The target is a DUF547 domain-containing protein from an Acidobacteriota bacterium.

Target sequence: MLLCFWIWAQLNPFTAQPEIFDDLQKVYDVIVLEDGRVDYKTLKSRPDLIQTLDRVSDYASQVDILQLKDRSVQIAFFSNLYNVWVLRGVIKAWPIGSVREIKILFGFFTQENWNLGNQKISLNDLEKLWIRPLDARTHFLINCASVSCPHLSSQVFRPENVEDQMERLALAYLSDPAQNRFDPASGVWHLSKIFDWYEADFGGRQGIIEFIQKRVPDQASFNPRKILHIDYNWNLNGPTQ

Starting minibinder: MTEIERRIKYLQRELREEQASGNPDKARIISLARQLQDLMRRSEDGPGDAFLIDLLEALIAIVRAE

Modelled complex:
């Protein structure tokens, strides 16, 4: 009785199964390109790398999620898992024609293909239920495989680093002119659709303004006259064939 | 699960199956996508579904262009 209580009190996957995340890092070392794209062609050709992704998913299917109580553990574990599921899902559908990318995306995010503990869930479920409630900056950790998504981090997330990783990745995304543009002449901000879709996660329009003012030095005292959103590029963030 | 959520899950499956069929019906895809958008806007999780609503709009646009 008491032993079972202590065993179920708290779980840290990164100390329980450290080799799985060390091996995941080796996958990222091969496939995460310097320009932020993902080398899906190499990944498709490497069964050993795909097997590492599958070991992460197999571990997640055995996890008692109620034992993941530490916030930094939750952020790191669930964000890594999301990115693993995305990689595996892309390889399952690969090769992908550019026109067919849009047609398969709804099923890609909504089909319950993935096991978390004793539940079968979708990518959308993982994000909505287990990632987004933890911190608004988690939006910058998860890569949906689209050009307009935040880049897949070259570093696997770990509890001891994830607070710093969230902040650095948010800064990188905000400073990327392909994703966000701040027009000084017009006073108009042109922001990623992430800030439109997930406005509530950032505390509304005013929360978004404060989030950006804190992190973009040129905008620290600036109130935008208008916020517009950049058209989202749904194309795959790497080779399609 | 609420009645609206159950209907969303049902229509999501119907849309995925129609897209995967050997001869997809464009009009049915558009109809299912529009019904899903309407239910998602009315559900308790409506704001959280904004990503999917826009993805469905992109799907409708591509299907209509064909």
């Amino acid at each position: 009785m008491l032993l079972c209580f202590w065993i179920w009190a708290q779980l840290n996957p990164f100390t329980a199964q450290p080799e799985i995340f060390d091996d995941l890092q080796k996958v990222y070392d091969v496939i995460v390109l310097e320009d932020g794209r993902v080398d899906y062609k190499t990944l498709k050709s490497r069964p050993d790398l795909i097997q590492t992704l599958d070991r992460v998913s197999d571990y997640a299917s055995q996890v008692d999620i109620l034992q993941l109580k530490d916030r930094s553990v939750q952020i790191a574990f669930f964000s890594n898992l999301y990115n693993v599921w995305v990689l595996r899902g892309v390889i399952k559908a690969w090769p992908i024609g550019s026109v067919r990318e849009i047609k398969i995306l709804f099923g890609f995010f909504t089909q319950e293909n993935w096991n978390l503990g004793n539940q079968k869930i979708s990518l959308n479920d993982l994000e909505k239920l287990w990632i987004r409630p933890l911190d608004a900056r988690t939006h910058f950790l998860i890569n949906c495989a689209s050009v307009s998504c935040p880049h897949l981090s070259s570093q696997v997330f770990r509890p001891e680093n994830v607070e710093d990783q969230m902040e650095r990745l948010a800064l990188a995304y905000l400073s990327d002119p392909a994703q966000n543009r701040f027009d000084p002449a017009s006073g108009v901000w042109h922001l990623s659709k992430i800030f439109d879709w997930y406005e509530a996660d950032f505390g509304g329009r005013q929360g978004i303004i404060e989030f950006i003012q804190k992190r973009v030095p040129d905008q620290a005292s600036f109130n935008p006259r208008k916020i517009l959103h950049i058209d989202y590029n749904w194309n795959l963030n790497g080779p399609t064939q | 699960m609420t009645e609206i959520e159950r209907r969303i899950k049902y229509l999501q499956r119907e849309l995925r199956e129609e897209q995967a069929s050997g001869n997809p019906d464009k009009a049915r895809i558009i109809s299912l996508a529009r019904q899903l958008q309407d239910l998602m806007r009315r559900s308790e999780d409506g704001p959280g579904d904004a990503f999917l609503i826009d993805l469905l709009e992109a799907l409708i646009a591509i299907v209509r262009a064909e």

All structures and changes in binding described here are computed predictions, not measurements.

## Round 1: L55R, E66K

Binder L55, in helix 3, rests against target L105, F106 and W234, while terminal E66 forms a salt bridge with target K103. The variant scores far below the parent sequence. R55 hydrogen-bonds to the backbone of L105, but K66 finds no stable partner. Placing a charge among hydrophobic residues and losing the salt bridge probably both hurt.

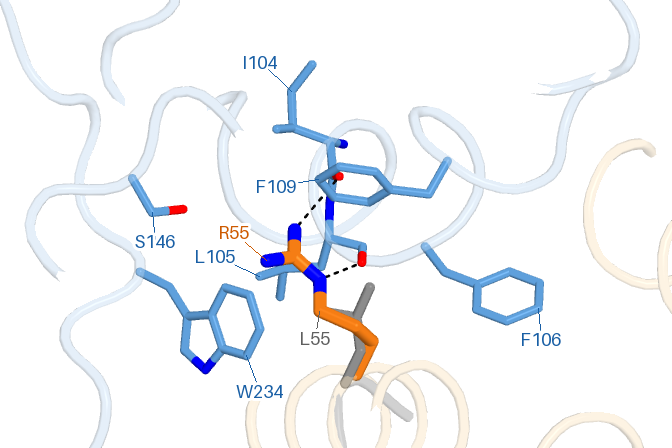
L55R beside target L105, F106, F109 and W234, with the old side chain gray, the new one orange and target residues blue. Only one of the repeated predictions is pictured each time, with dashes for its possible hydrogen bonds; the description keeps to bonds found in a majority of the models.

## Round 2: L15R, G48L, L55D

Binder L15, in helix 1, and L55 both touch target F106, while G48 grazes target R132. This combination scores far below the parent sequence, and no reliable bound arrangement emerges. Charged replacements for the leucines plausibly suit F106's nonpolar ring poorly.

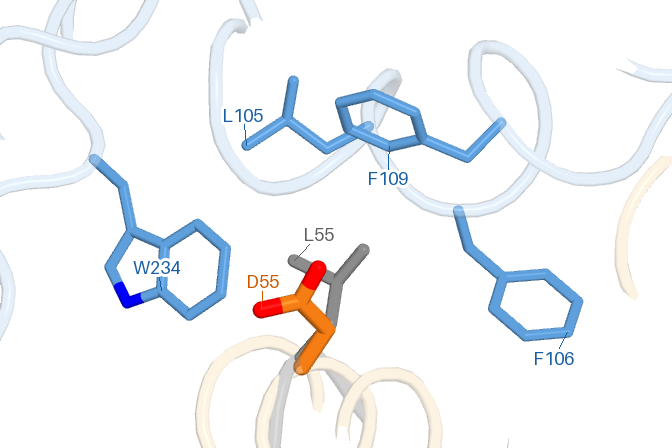
L55D, laid onto the parent's pose, with target L105, F106, F109 and W234.

## Round 3: L36M, F51H, L55F

Binder L36, in helix 2, joins L55 against target F106, and binder F51 meets target F109, W197 and W234. The score falls far below the parent sequence's. With the binder's placement uncertain, explanations are tentative: histidine may be too polar here, or phenylalanine too bulky at 55.

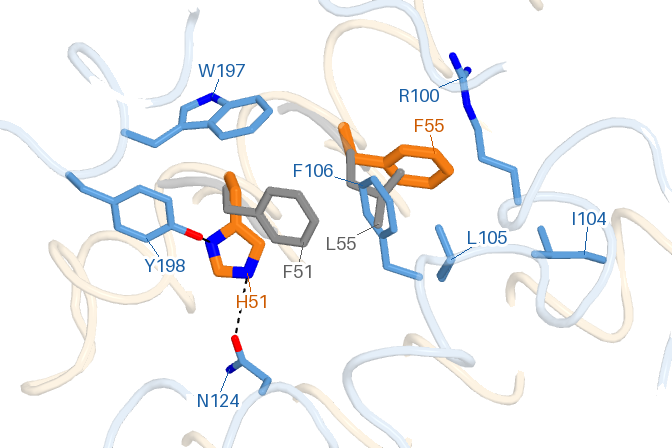
L55F and F51H near target L105, F106, W197 and Y198.

## Round 4: L56K, I62T, E66D

Binder L56 touches target F106, I62 lies against target I102 and K103, and E66 pairs with K103. Together the edits score far below the parent sequence and give no dependable binding mode. Two hydrophobic side chains turn polar and the acid shortens, any of which could loosen helix 3.

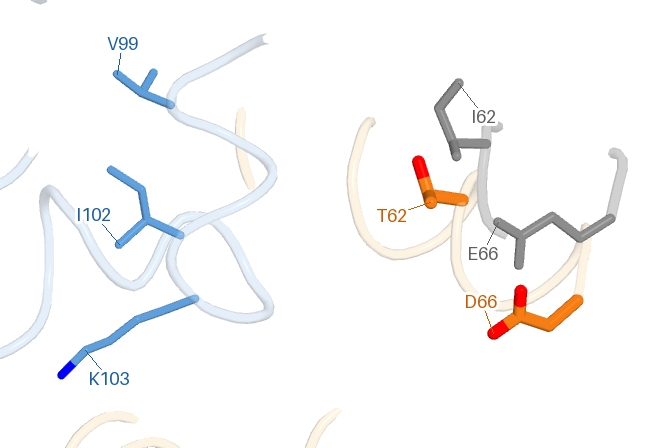
I62T and E66D with target V99, I102 and K103.

## Round 5: L36E, F51H, E66K

These edits replace binder residues touching target F106 (L36), the aromatic group around target W197 (F51) and target K103 (E66). The result scores far below the parent sequence. H51 hydrogen-bonds to target N124 and Y198 but leaves F109 and W234, E36 only brushes F106, and K66 loses the salt bridge. The new hydrogen bonds apparently cannot cover these losses.

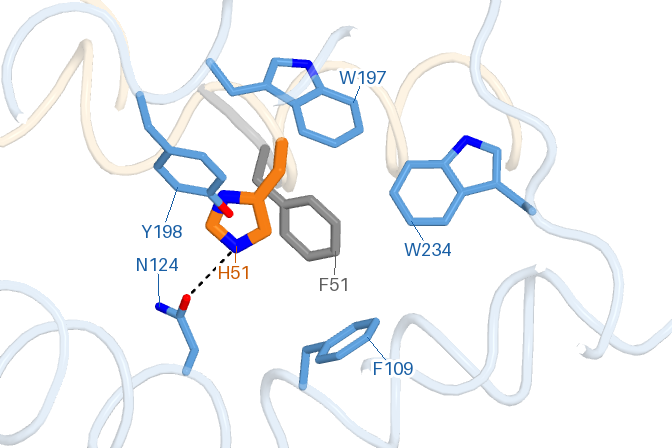
F51H among target F109, N124, W197, Y198 and W234.

## Round 6: L52F, L55Y

Binder L52 sits against target F106 and T110, one helical turn from L55 and its contacts with target L105, F106 and W234. The pair scores below the parent sequence. Yet F52 adds target F109 and N124, and Y55 hydrogen-bonds to the backbone of target I102 and F106. The contacts do not explain the drop, though two large rings may crowd the site.

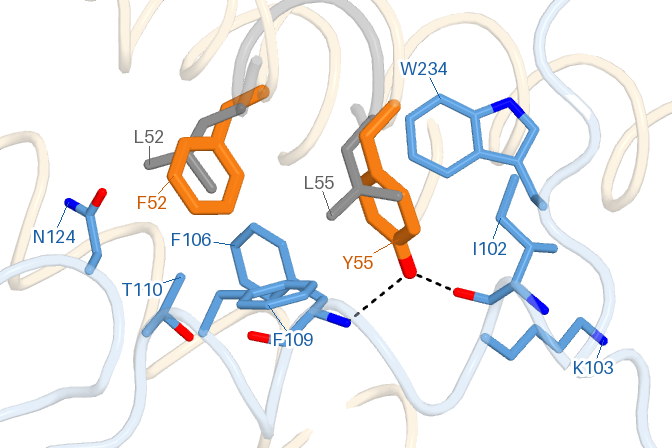
L55Y and L52F near target I102, F106, F109, T110 and N124.

## Round 7: P47L, A58L, L59F

In helix 3, binder P47 skims target W197, A58 skims target I102 and W234, and L59 leans on target K103. The variant scores about level with the parent sequence, which is retained. L47 reaches target A200, L58 meets I102 and W234 more fully, and F59 stays on K103. The extra bulk seems tolerated, without net benefit.

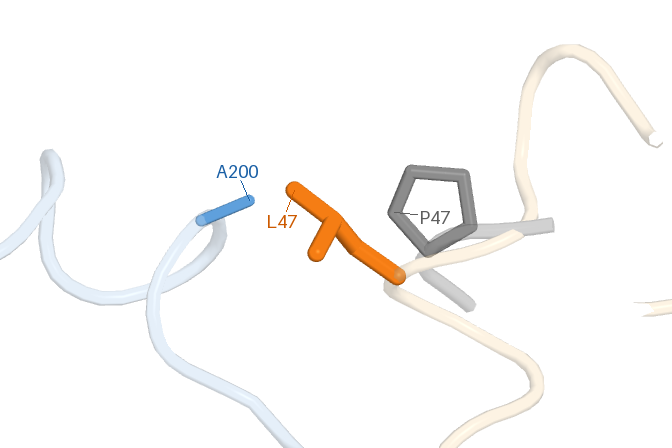
P47L next to target A200.

## Round 8: G48D, I62V

Binder G48 makes only glancing contact with target R132, while I62 lies against target I102 and K103. This variant scores above the parent sequence and replaces it, carrying both edits forward. D48 forms a salt bridge with R132 and rests against target K128, despite the like charge of target D201 nearby. V62 keeps isoleucine's partners. The new charge pair is the likelier benefit, although neither edit is tested alone.

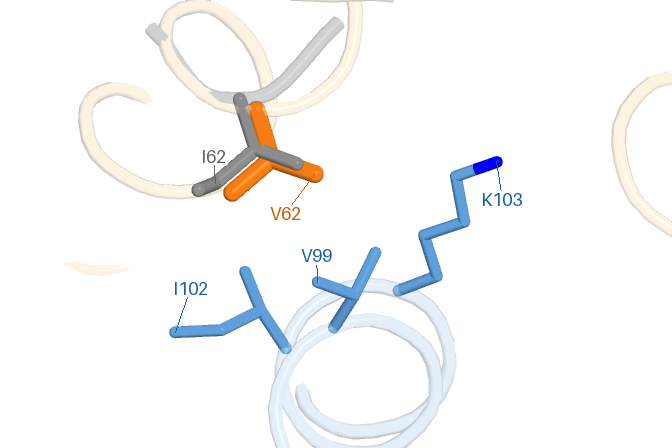
I62V with target V99, I102 and K103.

## Round 9: Q19W, F51M, L59D

Binder Q19 hydrogen-bonds to the backbone of target K103, and L59 touches the same lysine. Binder F51 now meets target F109, W197, Y198 and W234. The edits score far below the parent sequence. The binder shifts: W19 meets target I104 and L105, D59 pairs with target R100, and M51 keeps only W197 and W234. Binder Q12, L15 and L36 all leave target F106, a likely source of the loss.

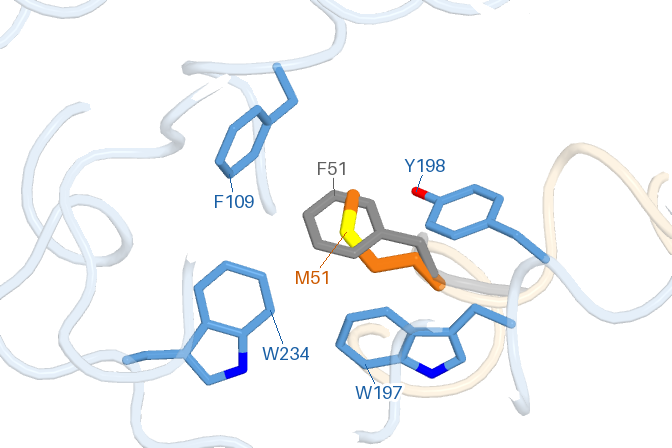
F51M among target F109, W197, Y198 and W234.

## Round 10: L56K, L59Y

Binder L56 and L59 contact target F106 and K103, respectively. Changing both scores far below the parent sequence, with no trustworthy docked structure. Since a ring at 59 was tolerated in round 7, suspicion falls on the lysine beside F106, also present in round 4.

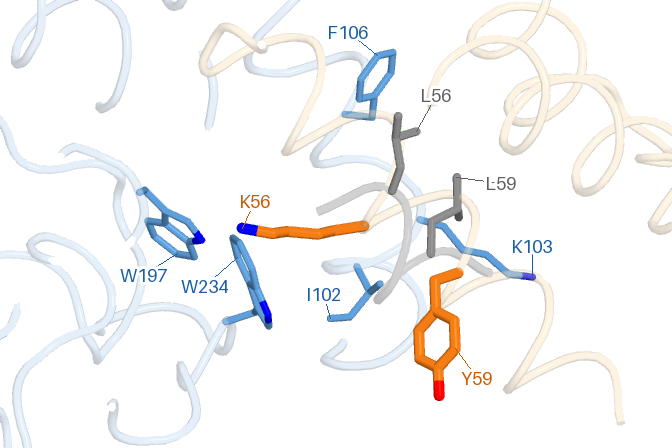
L59Y and L56K, laid onto the parent's pose, near target I102, K103 and F106.

## Round 11: L36K, L52I, L59A

Binder L36 and L52 both touch target F106, L52 also meets target T110, and L59 leans on target K103. Again the variant scores far below the parent sequence. The binder moves, leaving K36 just within reach of T110 and I52 against T110 and target N124. Although A59 reaches F106, binder Q12 and L15 lose it, suggesting that the cluster around this ring has come apart.

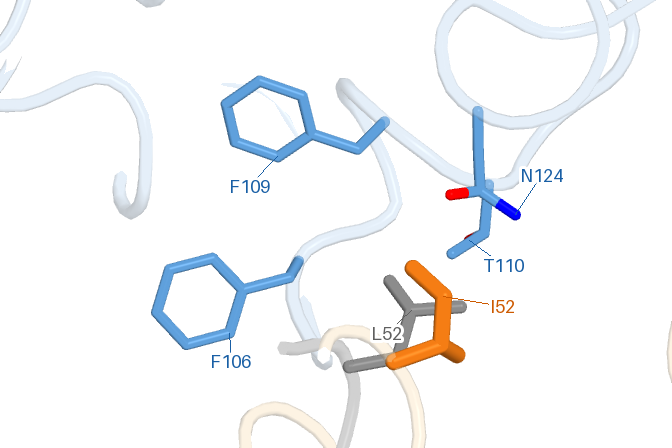
L52I with target F106, F109, T110 and N124.

## Round 12: F51S, L55Y, L56F

Binder F51 contacts the aromatic group around target W197, while L55 and L56 flank target F106. These edits score far below the parent sequence, and the modelled placement is unreliable. Serine probably leaves a gap, while adjacent rings may overfill the space beside F106.

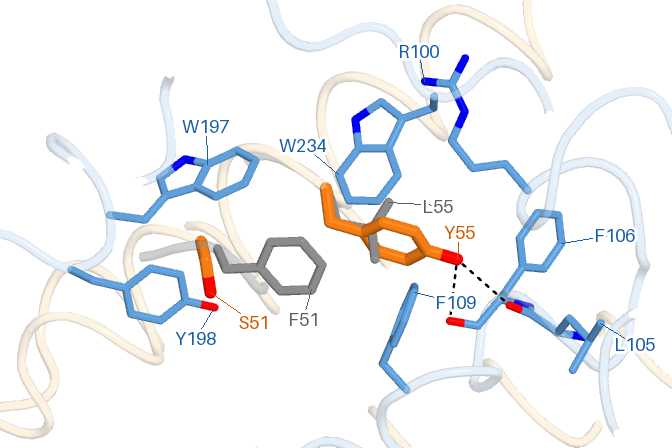
L55Y and F51S near target L105, F106, F109, W197 and W234.

## Round 13: P47G, F51M, A58L

Binder P47 grazes target W197, F51 sits among target F109, W197, Y198 and W234, and A58 touches W234. The combination scores above the parent sequence, and all three edits carry forward. G47 still grazes W197, M51 keeps all but Y198, and L58 stays on W234. Elsewhere, binder D49 and K9 gain salt bridges with target K128 and D125, and binder D54 no longer lies near the like-charged target D196. The helix may be seated better, but no single edit earns the credit: F51M and A58L each appeared earlier without a gain.

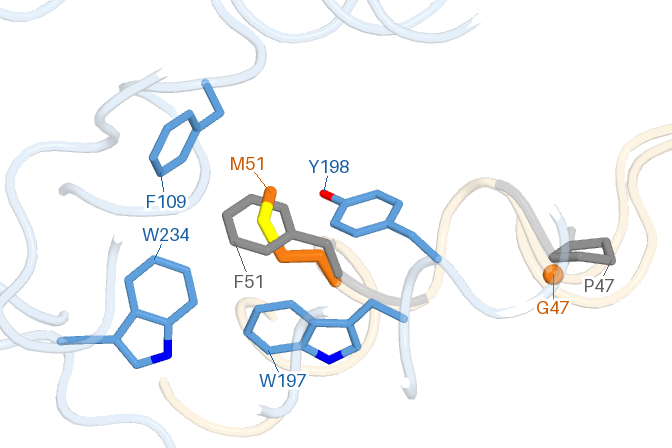
F51M and P47G near target F109, W197, Y198 and W234.

## Round 14: K9Y, D48W, M51I

Binder K9 forms salt bridges with target E112 and D125, D48 pairs with target R132, and M51 touches target F109, W197 and W234. The variant scores below the parent sequence. Those salt bridges vanish, as does binder D49's with target K128, and I51 misses F109. Lost charge pairing is a plausible cause.

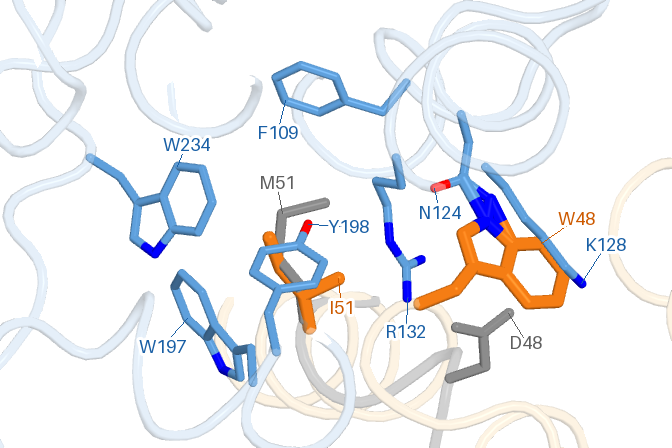
M51I and D48W with target F109, K128, R132, W197 and W234.

## Round 15: R16Q, M51Q, D54I

Binder R16 rests on target Q111, M51 occupies the aromatic patch, and D54 bonds with target K193 and W197. The score comes in below the parent sequence's. Q16 keeps its partner, but Q51 trades target F109 for a hydrogen bond to target Y198, and I54 retains only nonpolar contact with W197. Each of the last two positions probably suits its previous chemistry better.

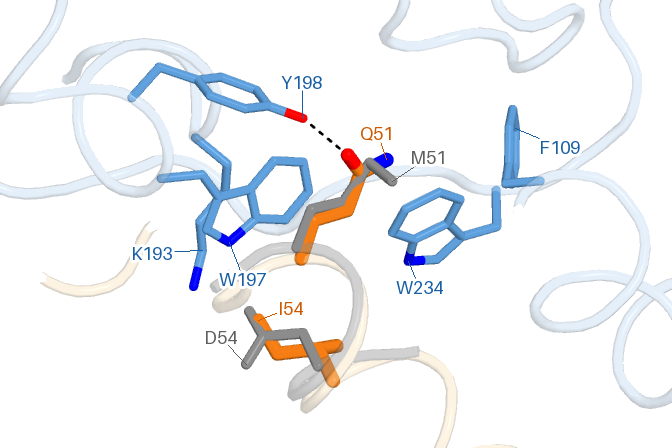
M51Q and D54I near target F109, K193, W197 and Y198.

## Round 16: L15M, M51W, L55Y

Binder L15 and L55 touch target F106, and M51 and L55 share target F109 and W234. This set scores below the parent sequence. M15 stays on F106, and W51 adds a hydrogen bond to target N124. Y55 repeats its backbone bonds from round 6 but loses F109 and W234, while binder M40 leaves F106. The larger rings may disturb a close fit.

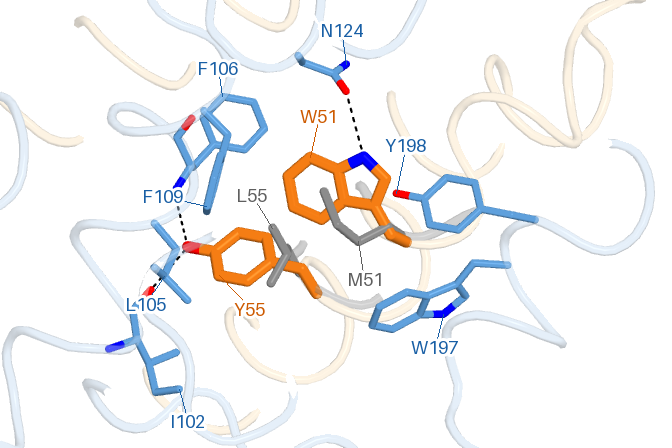
L55Y and M51W among target I102, F106, F109, N124 and W197.

## What the predictions favor

The best design comes from round 13. It carries P47G, G48D, F51M, A58L and I62V, scores above the starting minibinder and has a confidently predicted interface.

Final minibinder: MTEIERRIKYLQRELREEQASGNPDKARIISLARQLQDLMRRSEDGGDDAMLIDLLELLIAVVRAE

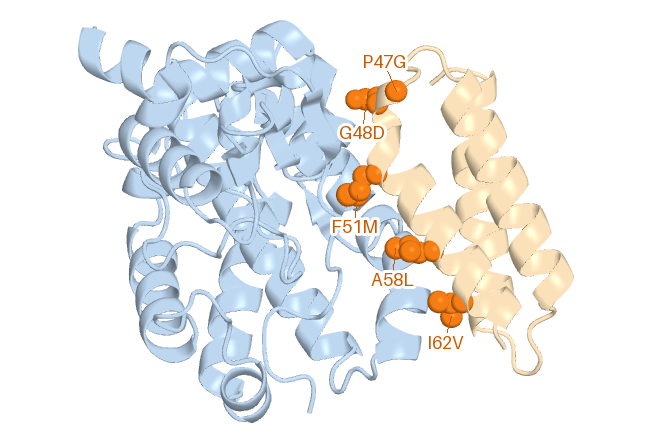
The final complex, with the target pale blue, the binder pale orange and side chains differing from the start as orange spheres.

Because edits always came in groups, preferences at single positions are inferences. The predictions favor surrounding target F106 with flexible hydrophobic side chains: binder L15, L36, M40, L52, L55 and L56. Leucine at 55 is especially worth keeping, since every variant replacing it scores lower. The patch of target F109, W197 and W234 suits methionine or phenylalanine at binder position 51, with leucine at 58 alongside. Nonpolar residues at 59 and 62 suit the stretch around target I102 and K103.

Around this core, the predictions favor complementary charges: binder K9 facing target E112 and D125, D45 and D49 facing target K128, D48 facing target R132, D54 facing target K193, and E66 facing target K103. Avoid adding charges or crowding rings beside F106, placing polar residues at 51, or giving up these salt bridges. Extra hydrogen bonds do not appear to repay a disturbed hydrophobic fit.